# Reading side-chain swaps in an antibody Fv against a Paenibacillus DUF2577 protein

The target is a DUF2577 domain-containing protein from Paenibacillus, possibly just one domain of it. The site combines a hydrophobic patch with a short acidic helical stretch.

Target sequence: MIDVIKRVSIAAVDSTNPVTIAYGTVTSTSPFEVLVDQRFTLPEEVLVIPEYASKLNLVNGDKILMLRVQGGQNFVVLDRLVNP

Starting Fv: VH: EVQLVESGGGLVQPGGSLKLSCAASGFTFSDYYINWVRQAPGKGLEWVARISIKSKNYDTYYADSVKDRFTISRDDSKNTAYLQMNNLKTEDTAVYYCARVDHRGHLNFDYWGQGTLVTVSS VL: QTVVTQEPSLTVSPGGTVTLTCGSSTGAVADFHFPNWVQQKPGQAPRGLIGSTNKRVSGTPARFSGSLLGGKAALTLSGVQPEDEAEYYCLLFYGRDRVFGGGTKLTVL

Structure prediction before any mutation:
Amino acid sequence: MIDVIKRVSIAAVDSTNPVTIAYGTVTSTSPFEVLVDQRFTLPEEVLVIPEYASKLNLVNGDKILMLRVQGGQNFVVLDRLVNP
Amino acid sequence: EVQLVESGGGLVQPGGSLKLSCAASGFTFSDYYINWVRQAPGKGLEWVARISIKSKNYDTYYADSVKDRFTISRDDSKNTAYLQMNNLKTEDTAVYYCARVDHRGHLNFDYWGQGTLVTVSS
Amino acid sequence: QTVVTQEPSLTVSPGGTVTLTCGSSTGAVADFHFPNWVQQKPGQAPRGLIGSTNKRVSGTPARFSGSLLGGKAALTLSGVQPEDEAEYYCLLFYGRDRVFGGGTKLTVL
């Protein structure tokens, strides 16, 4: 009983695509594009760049840290990674 | 009610120019990317161009088939997007649609205009 | 050159179930291609149905569902109505590039 309730509860939460950390590699700065999972280039449309991140002077090849927003469709750029 | 209305289509000779307009109402135009998509008679949809929003510096991008001939622009104060088409070719003959994209939602091409016909013929 | 491939035509009976597919020449279609489905009825402007694989546009009937199936994007119509007769286009994002499929003509008879 308790194990079934826990599994259903976890599955319900996971189905909402909770916020998580995402890692990317900058592949273009105009338009801004980021490679994730070594396979998928995220379009500029889904990348949220706060003012401070716009001042990082990101260049192609930079490794970056992002938050994948709940629901999974938008990514907030946080910072350049050092020695990823 | 969300509306997009295209205008400026017509008959033009090869090498000519036209400027299309896409007038928007019923939503906050400045929050949305705008795309132009065309459909040649009896054919499928072909993406043409898109323009971003102010926070993304109004960056533009074009299909290879129209690059350097077409220029997309927008005037957020007039709730209007534009497509300047230069050096037109017969293969540019199509109905031209504008569509909005909700980048904060699900990247949906959710609302489209009714289109404006551009005919490039001698 | 990236090619997005759809069935040219499909036929379904009213009340039936049909699945349209959308394949990519680059490999398996995934959520990060943000599959969109667009409906165009004869003589009309296109209308967005689904974005980001399975997220319905406001006003899209519940009988339309999106998924990933066998390395392709899929649009499933359950309980098809006569008014669903239309051409259906998928659209995939490849970073900055946006590529439409050739369209599927759905006939309801």
């Amino acid at each position: 009983m308790i194990d079934v309730i826990k599994r259903v509860s976890i599955a319900a939460v996971d189905s909402t695509n909770p916020v998580t950390i995402a890692y990317g590699t900058v592949t273009s700065t105009s338009p801004f594009e980021v490679l994730v999972d070594q396979r998928f280039t995220l379009p500029e449309e889904v990348l949220v760049i706060p003012e401070y991140a716009s001042k990082l002077n990101l260049v192609n090849g930079d490794k970056i840290l992002m938050l994948r927003v709940q629901g999974g469709q938008n990514f907030v750029v946080l910072d350049r990674l050092v020695n990823p | 009610e969300v509306q997009l209305v295209e205008s400026g289509g017509g008959l033009v000779q090869p090498g000519g120019s036209l400027k299309l307009s896409c007038a928007a109402s019923g939503f906050t135009f400045s929050d949305y990317y705008i795309n132009w998509v065309r459909q040649a008679p009896g054919k499928g949809l072909e993406w043409v161009a898109r323009i971003s929003i102010k926070s993304k510096n109004y960056d533009t991008y074009y299909a290879d088939s129209v690059k350097d001939r077409f220029t997309i622009s927008r005037d957020d104060s007039k709730n209007t997007a534009y497509l300047q088409m230069n050096n037109l070719k017969t293969e540019d003959t199509a109905v031209y649609y504008c569509a909005r994209v909700d980048h904060r939602g699900h990247l949906n091409f959710d609302y489209w205009g009714q289109g404006t016909l551009v005919t490039v013929s001698s | 050159q990236t090619v997005v491939t759809q069935e040219p035509s499909l036929t379904v009976s009213p009340g039936g179930t049909v699945t349209l597919t959308c394949g990519s020449s680059t490999g398996a279609v995934a959520d990060f291609h943000f599959p969109n489905w667009v409906q165009q009825k004869p003589g009309q402007a296109p209308r967005g149905l689904i974005g980001s694989t399975n997220k319905r546009v406001s006003g899209t009937p519940a009988r339309f569902s999106g998924s990933l199936l066998g390395g392709k994007a899929a649009l499933t119509l359950s309980g098809v109505q006569p008014e669903d007769e239309a051409e259906y286009y998928c659209l995939l994002f490849y970073g900055r590039d946006r590529v439409f499929g050739g369209g599927t003509k759905l006939t309801v008879l």

Numbering runs sequentially along each chain, without an antibody scheme, and binder residues are labelled heavy or light. The light chain covers target F40, L42, P43 and F75, while both chains surround target E44 and E45. Target Q73 and N74 form a polar rim. Every structure and binding outcome here comes from computation rather than experiment.

## 1. Light F32M/F34R

Once light F32M/F34R is introduced, the Fv becomes a weaker predicted binder than the start. In CDR-L1, light F32 touches target V36, F40, L42, R68 and F75, and methionine gives up V36 and R68. Light F34 lies against target L42, P43 and V46, whereas arginine turns to Q73. Light R96 also loses contacts with target S28 and E33.

A charge probably suits this greasy surface poorly, though the two swaps cannot be judged separately.

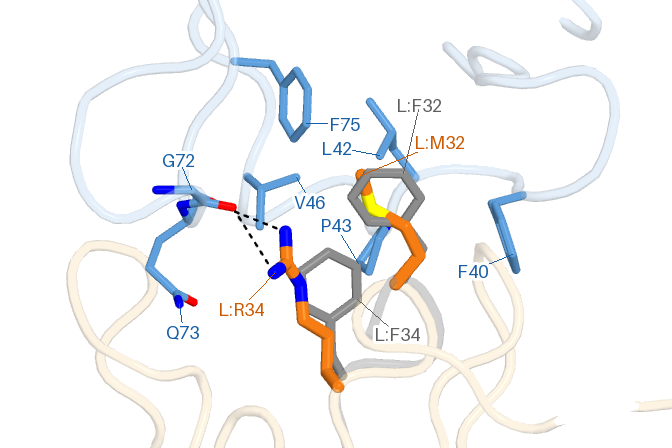
Light F32M/F34R, with old side chains gray and new ones orange, near target F40, L42, P43, V46, Q73 and F75 in blue. The close-ups each come from a single predicted structure, whose polar contacts are dashed; the text counts only contacts that most of the models share.

## 2. Light A30M/R98I

Light A30M/R98I is predicted to disfavor binding. Light position 30 touches target F40 as either alanine or methionine. In CDR-L3, light R98 forms a salt bridge with target E45, while isoleucine finds no lasting partner. Heavy R50 also loses its bridge to target E44, and new contacts there from heavy D59 and Y61 apparently do not compensate. Lost charge pairing is a plausible cause.

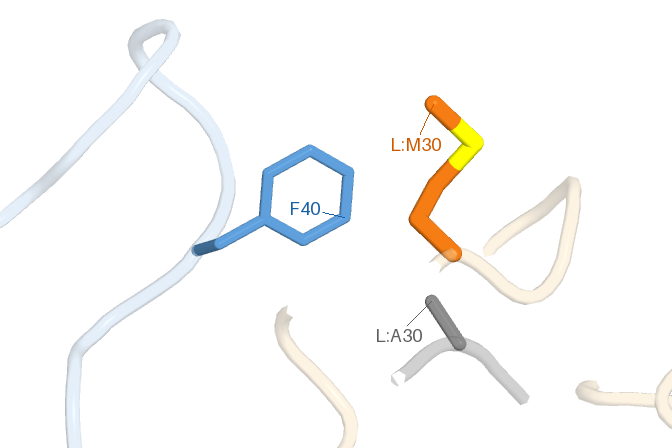
Light A30M beside target F40.

## 3. Heavy K56R

For heavy K56R, the predicted result is a gain over the running best. The CDR-H2 lysine hydrogen-bonds to the backbone of target E44 and L47. Arginine instead forms a salt bridge with E44 and lies against both E44 and I49. Its broad guanidinium group likely helps by combining charge pairing with surface contact. This variant becomes the running best.

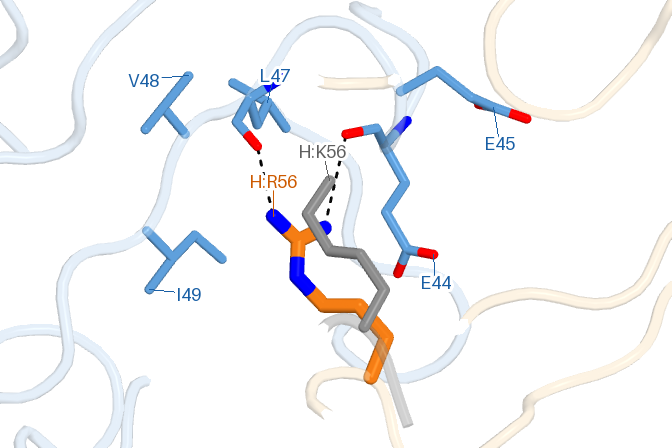
Heavy K56R near target E44, E45, L47, V48 and I49.

## 4. Light F93L

The light F93L swap seems to hurt predicted binding. Both side chains touch target P43 from CDR-L3, and elsewhere light S52 loses its hydrogen bond to target Q73. Aromatic rings often stack well against proline, so leucine may offer a poorer version of the same contact.

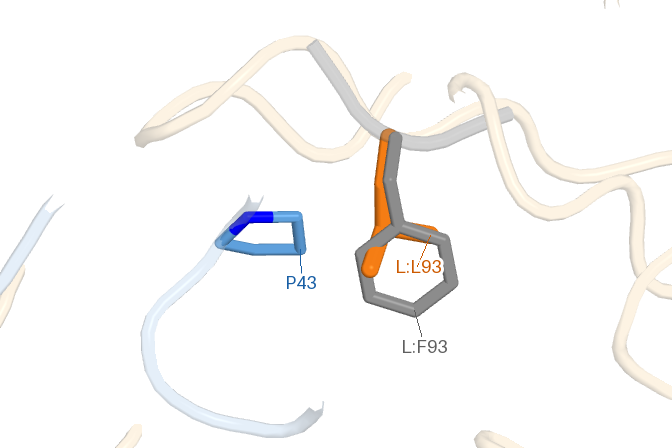
Light F93L beside target P43.

## 5. Heavy H106E

With heavy H106E in place, predicted binding stays about level. The CDR-H3 histidine touches and hydrogen-bonds to target Q73, while glutamate only grazes Q73 and N74. This rim contact seems to contribute little, perhaps because water can replace it. The running best keeps histidine.

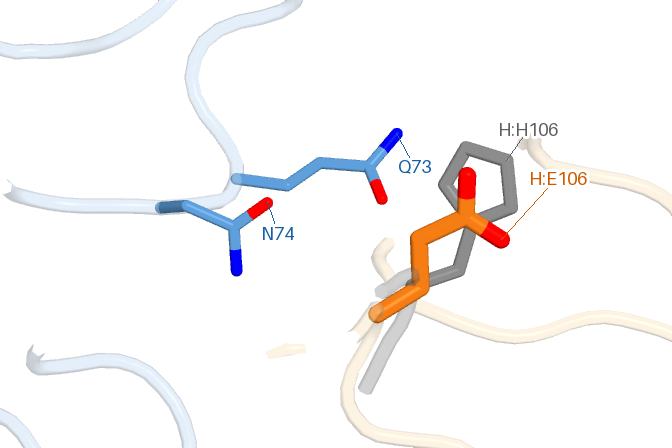
Heavy H106E near target Q73 and N74.

## 6. Light F32L

Once light F32L is introduced, the Fv is predicted to bind more tightly. Leucine keeps the contacts with target F40, L42, R68 and F75 and drops the one with V36. The contacts alone do not explain the gain, though a smaller hydrophobe may fit more comfortably. The swap joins heavy K56R in the running best.

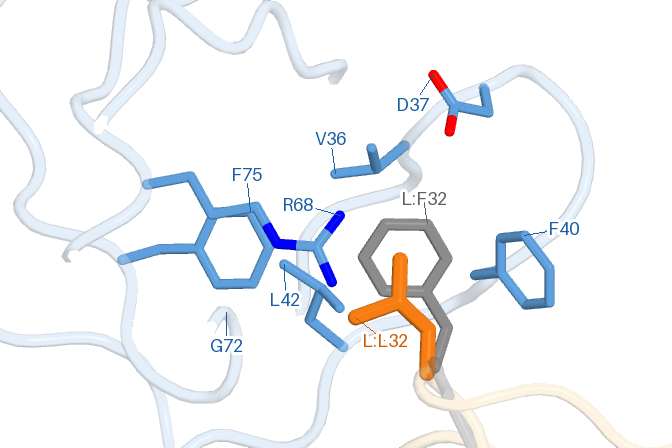
Light F32L among target V36, F40, L42, R68 and F75.

## 7. Heavy L107Y

Heavy L107Y, in CDR-H3, strongly disfavors modelled binding. Tyrosine retains leucine's contacts with target E45 and V46 and adds a hydrogen bond to N74. However, heavy R56 loses target I49, and light F34 loses target L42. The larger ring may crowd the interface and displace its neighbors, at a cost that the added hydrogen bond cannot repay.

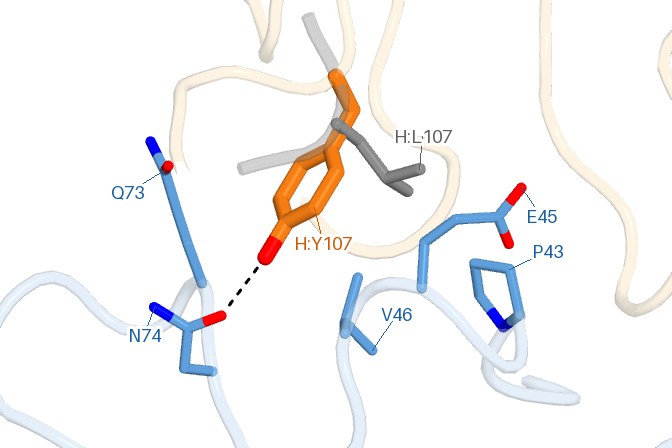
Heavy L107Y near target P43, E45, V46, Q73 and N74.

## 8. Heavy Y33I/light F34R

For heavy Y33I/light F34R, the computed result is a large loss relative to the running best. Beforehand, heavy Y33 in CDR-H1 hydrogen-bonds to target E44 and rests against E45, while light F34 touches target L42, P43, V46 and Q73. The variant cannot be placed reliably on the target, so its contacts are unknown. Disturbing the acidic and hydrophobic regions together may remove too much support.

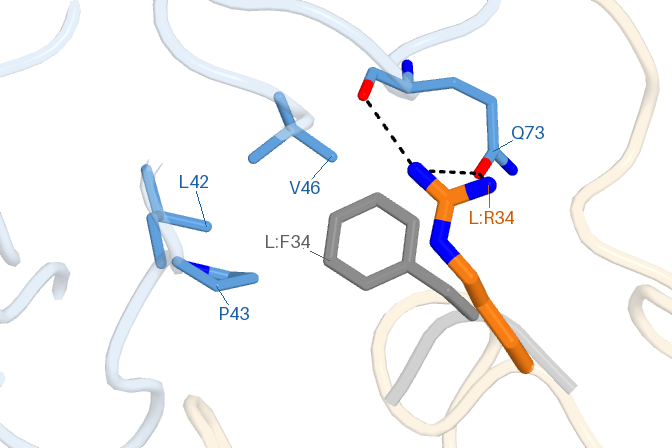
Light F34R with target L42, P43, V46 and Q73.

## 9. Heavy D59L

The heavy D59L swap seems to do little to predicted binding. This CDR-H2 aspartate sits near the like charge of target E44, and leucine removes that repulsion without making a stable contact. Heavy R56, Y61 and G105 pick up contacts with target E45, E44 and Q73, respectively, but heavy R56 and L107 lose some packing. These effects may cancel, and aspartate stays.

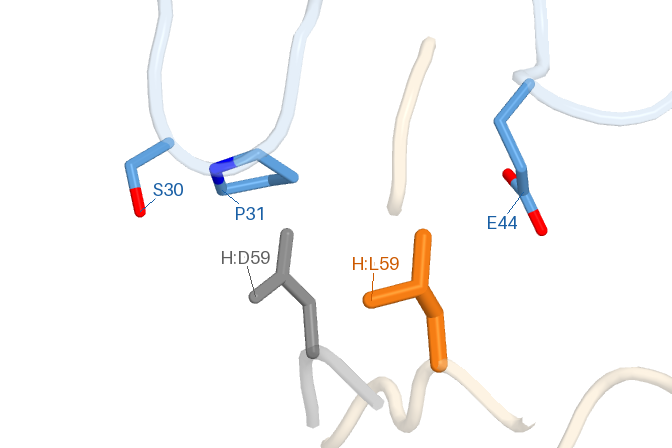
Heavy D59L near target S30, P31 and E44.

## 10. Light A28Q/L32N

With light A28Q/L32N in place, predicted binding falls sharply. The backbone hydrogen bond from light A28 to target R39 disappears. At light position 32, asparagine keeps only target F40, losing L42, R68 and F75. Light A30 and H33 also leave target F40, and light G95 loses its backbone bond to target T41.

A polar amide on the hydrophobic patch plausibly loosens the whole CDR-L1 region, although light A28Q may contribute.

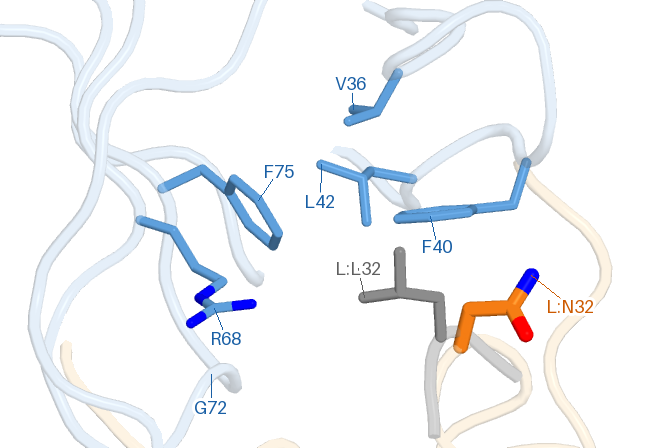
Light L32N among target V36, F40, L42, R68 and F75.

## 11. Heavy Y33N/light A30D

Once heavy Y33N/light A30D is introduced, the Fv is expected to bind more weakly. Asparagine still touches target E45, and its hydrogen bond goes there instead of to E44. Light D30 touches target F40, as alanine does. Heavy R50 loses its salt bridge to target E45 and heavy R56 leaves target I49, although light R98 gains a bridge to target E44. The rearranged network, the new charge beside a hydrophobic ring, or both could be responsible.

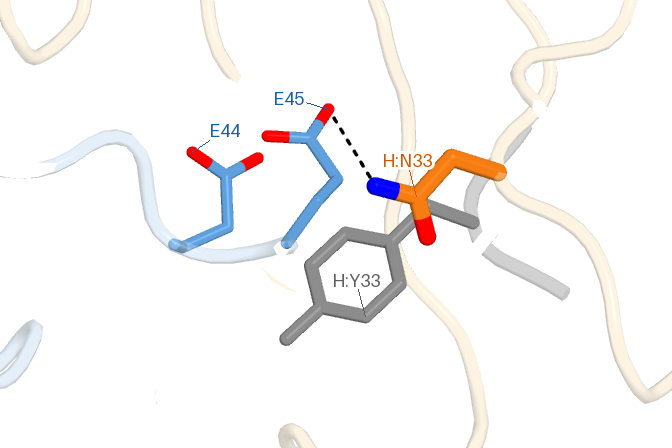
Heavy Y33N beside target E44 and E45.

## 12. Heavy R56Y/light L32F

Heavy R56Y/light L32F is predicted to disfavor binding. Tyrosine still lies against target E44 and I49 and hydrogen-bonds to the backbone of L47 and I49, but it cannot keep arginine's salt bridge. Light F32 regains target V36, and light S52 loses its hydrogen bond to target Q73. Variant 6 suggests that restoring phenylalanine has a cost by itself, so the tyrosine's share is uncertain.

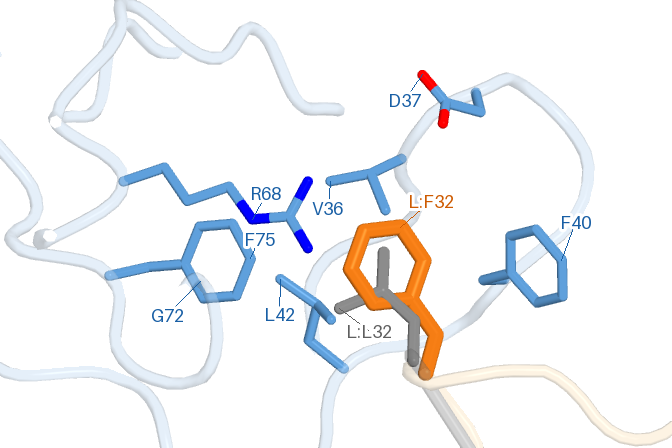
Light L32F among target V36, F40, L42, R68 and F75.

## 13. Heavy Y33K/H106F

For heavy Y33K/H106F, the prediction is rough parity with the running best. Lysine replaces tyrosine's hydrogen bond with salt bridges to target E44 and E45. Heavy H106 only brushes target Q73 here, and phenylalanine makes no lasting contact. With several arginines already nearby, another positive charge may barely repay its desolvation, or the swaps may offset each other. Neither is carried forward.

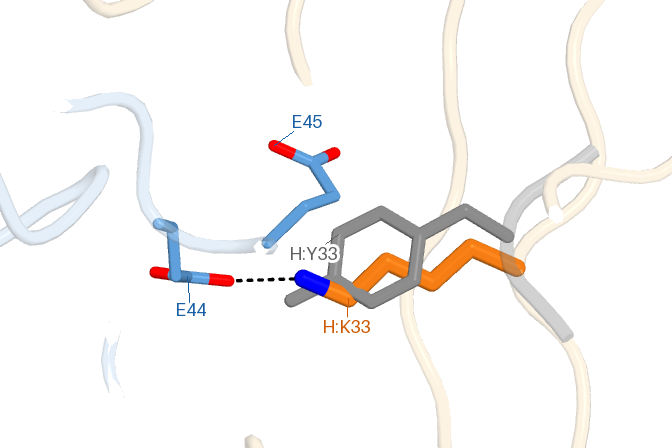
Heavy Y33K beside target E44 and E45.

## 14. Light R98Y

The light R98Y swap seems to hurt predicted binding badly. The salt bridge to target E45 becomes a hydrogen bond. Heavy R50 loses its bridge to target E44, heavy R56 leaves target I49, and light L32 leaves target R68, while heavy D59 and Y61 gain contacts. Both salt bridges also vanish in variant 2, which suggests that light R98 helps organize the charged network.

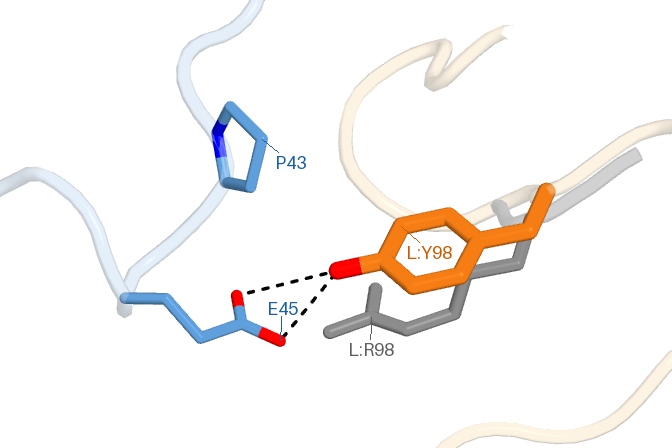
Light R98Y near target P43 and E45.

## 15. Heavy D102L/R104G

With heavy D102L/R104G in place, predicted binding rises. Neither original CDR-H3 residue engages much: heavy D102 has no stable partner, and heavy R104 only skims target N74. Leucine now grazes target E45, and glycine forms a backbone-to-backbone hydrogen bond with it. Heavy V101 also reaches target E45, and heavy H103 bonds to the backbone of target L47. Some contacts go, including the bond from heavy R56 to that same backbone.

Glycine may let the loop settle closer, while removing aspartate may ease repulsion from the glutamates. Neither swap is tested alone, and both are kept.

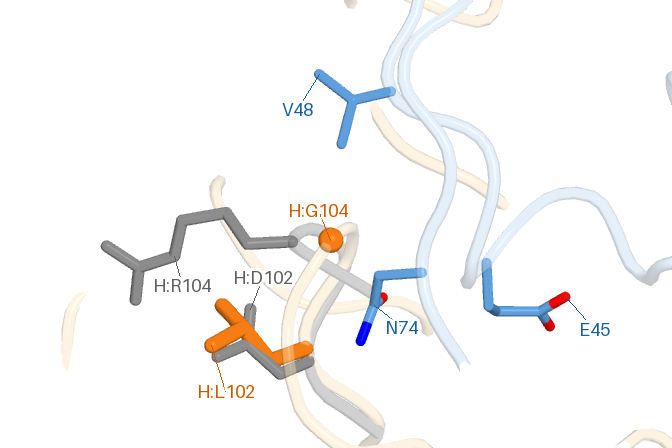
Heavy D102L/R104G near target E45, V48 and N74.

## The overall best and what the target wants

Variant 15 is the overall best. It carries heavy K56R/D102L/R104G and light F32L, and its predicted binding is far better than that of the start.

Final Fv: VH: EVQLVESGGGLVQPGGSLKLSCAASGFTFSDYYINWVRQAPGKGLEWVARISIKSRNYDTYYADSVKDRFTISRDDSKNTAYLQMNNLKTEDTAVYYCARVLHGGHLNFDYWGQGTLVTVSS VL: QTVVTQEPSLTVSPGGTVTLTCGSSTGAVADLHFPNWVQQKPGQAPRGLIGSTNKRVSGTPARFSGSLLGGKAALTLSGVQPEDEAEYYCLLFYGRDRVFGGGTKLTVL

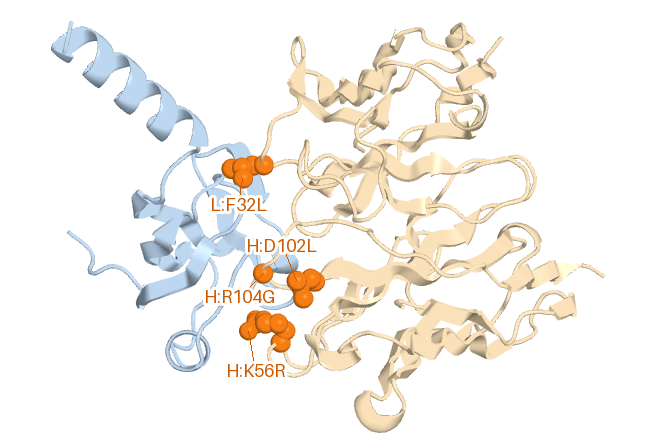
The whole final complex, with the target pale blue, the binder pale orange and side chains that differ from the start as orange spheres.

Around target E44 and E45, the predictions favor well-placed arginines. Single swaps support heavy R56 and light R98, while heavy R50 bridges both glutamates but is untested. Heavy Y33 adds a hydrogen bond, and lysine appears tolerable there.

On the hydrophobic patch, they favor nonpolar side chains of the appropriate size: leucine at light 32 and heavy 107, and phenylalanine at light 93 and probably light 34. In CDR-H3, they favor heavy L102 together with G104, a pairing that brings the backbone against target E45.

They argue against replacing light R98 or putting tyrosine at heavy 107 and, on the evidence of paired swaps, against polar or charged residues on the hydrophobic patch. Heavy 59 and 106 look comparatively permissive.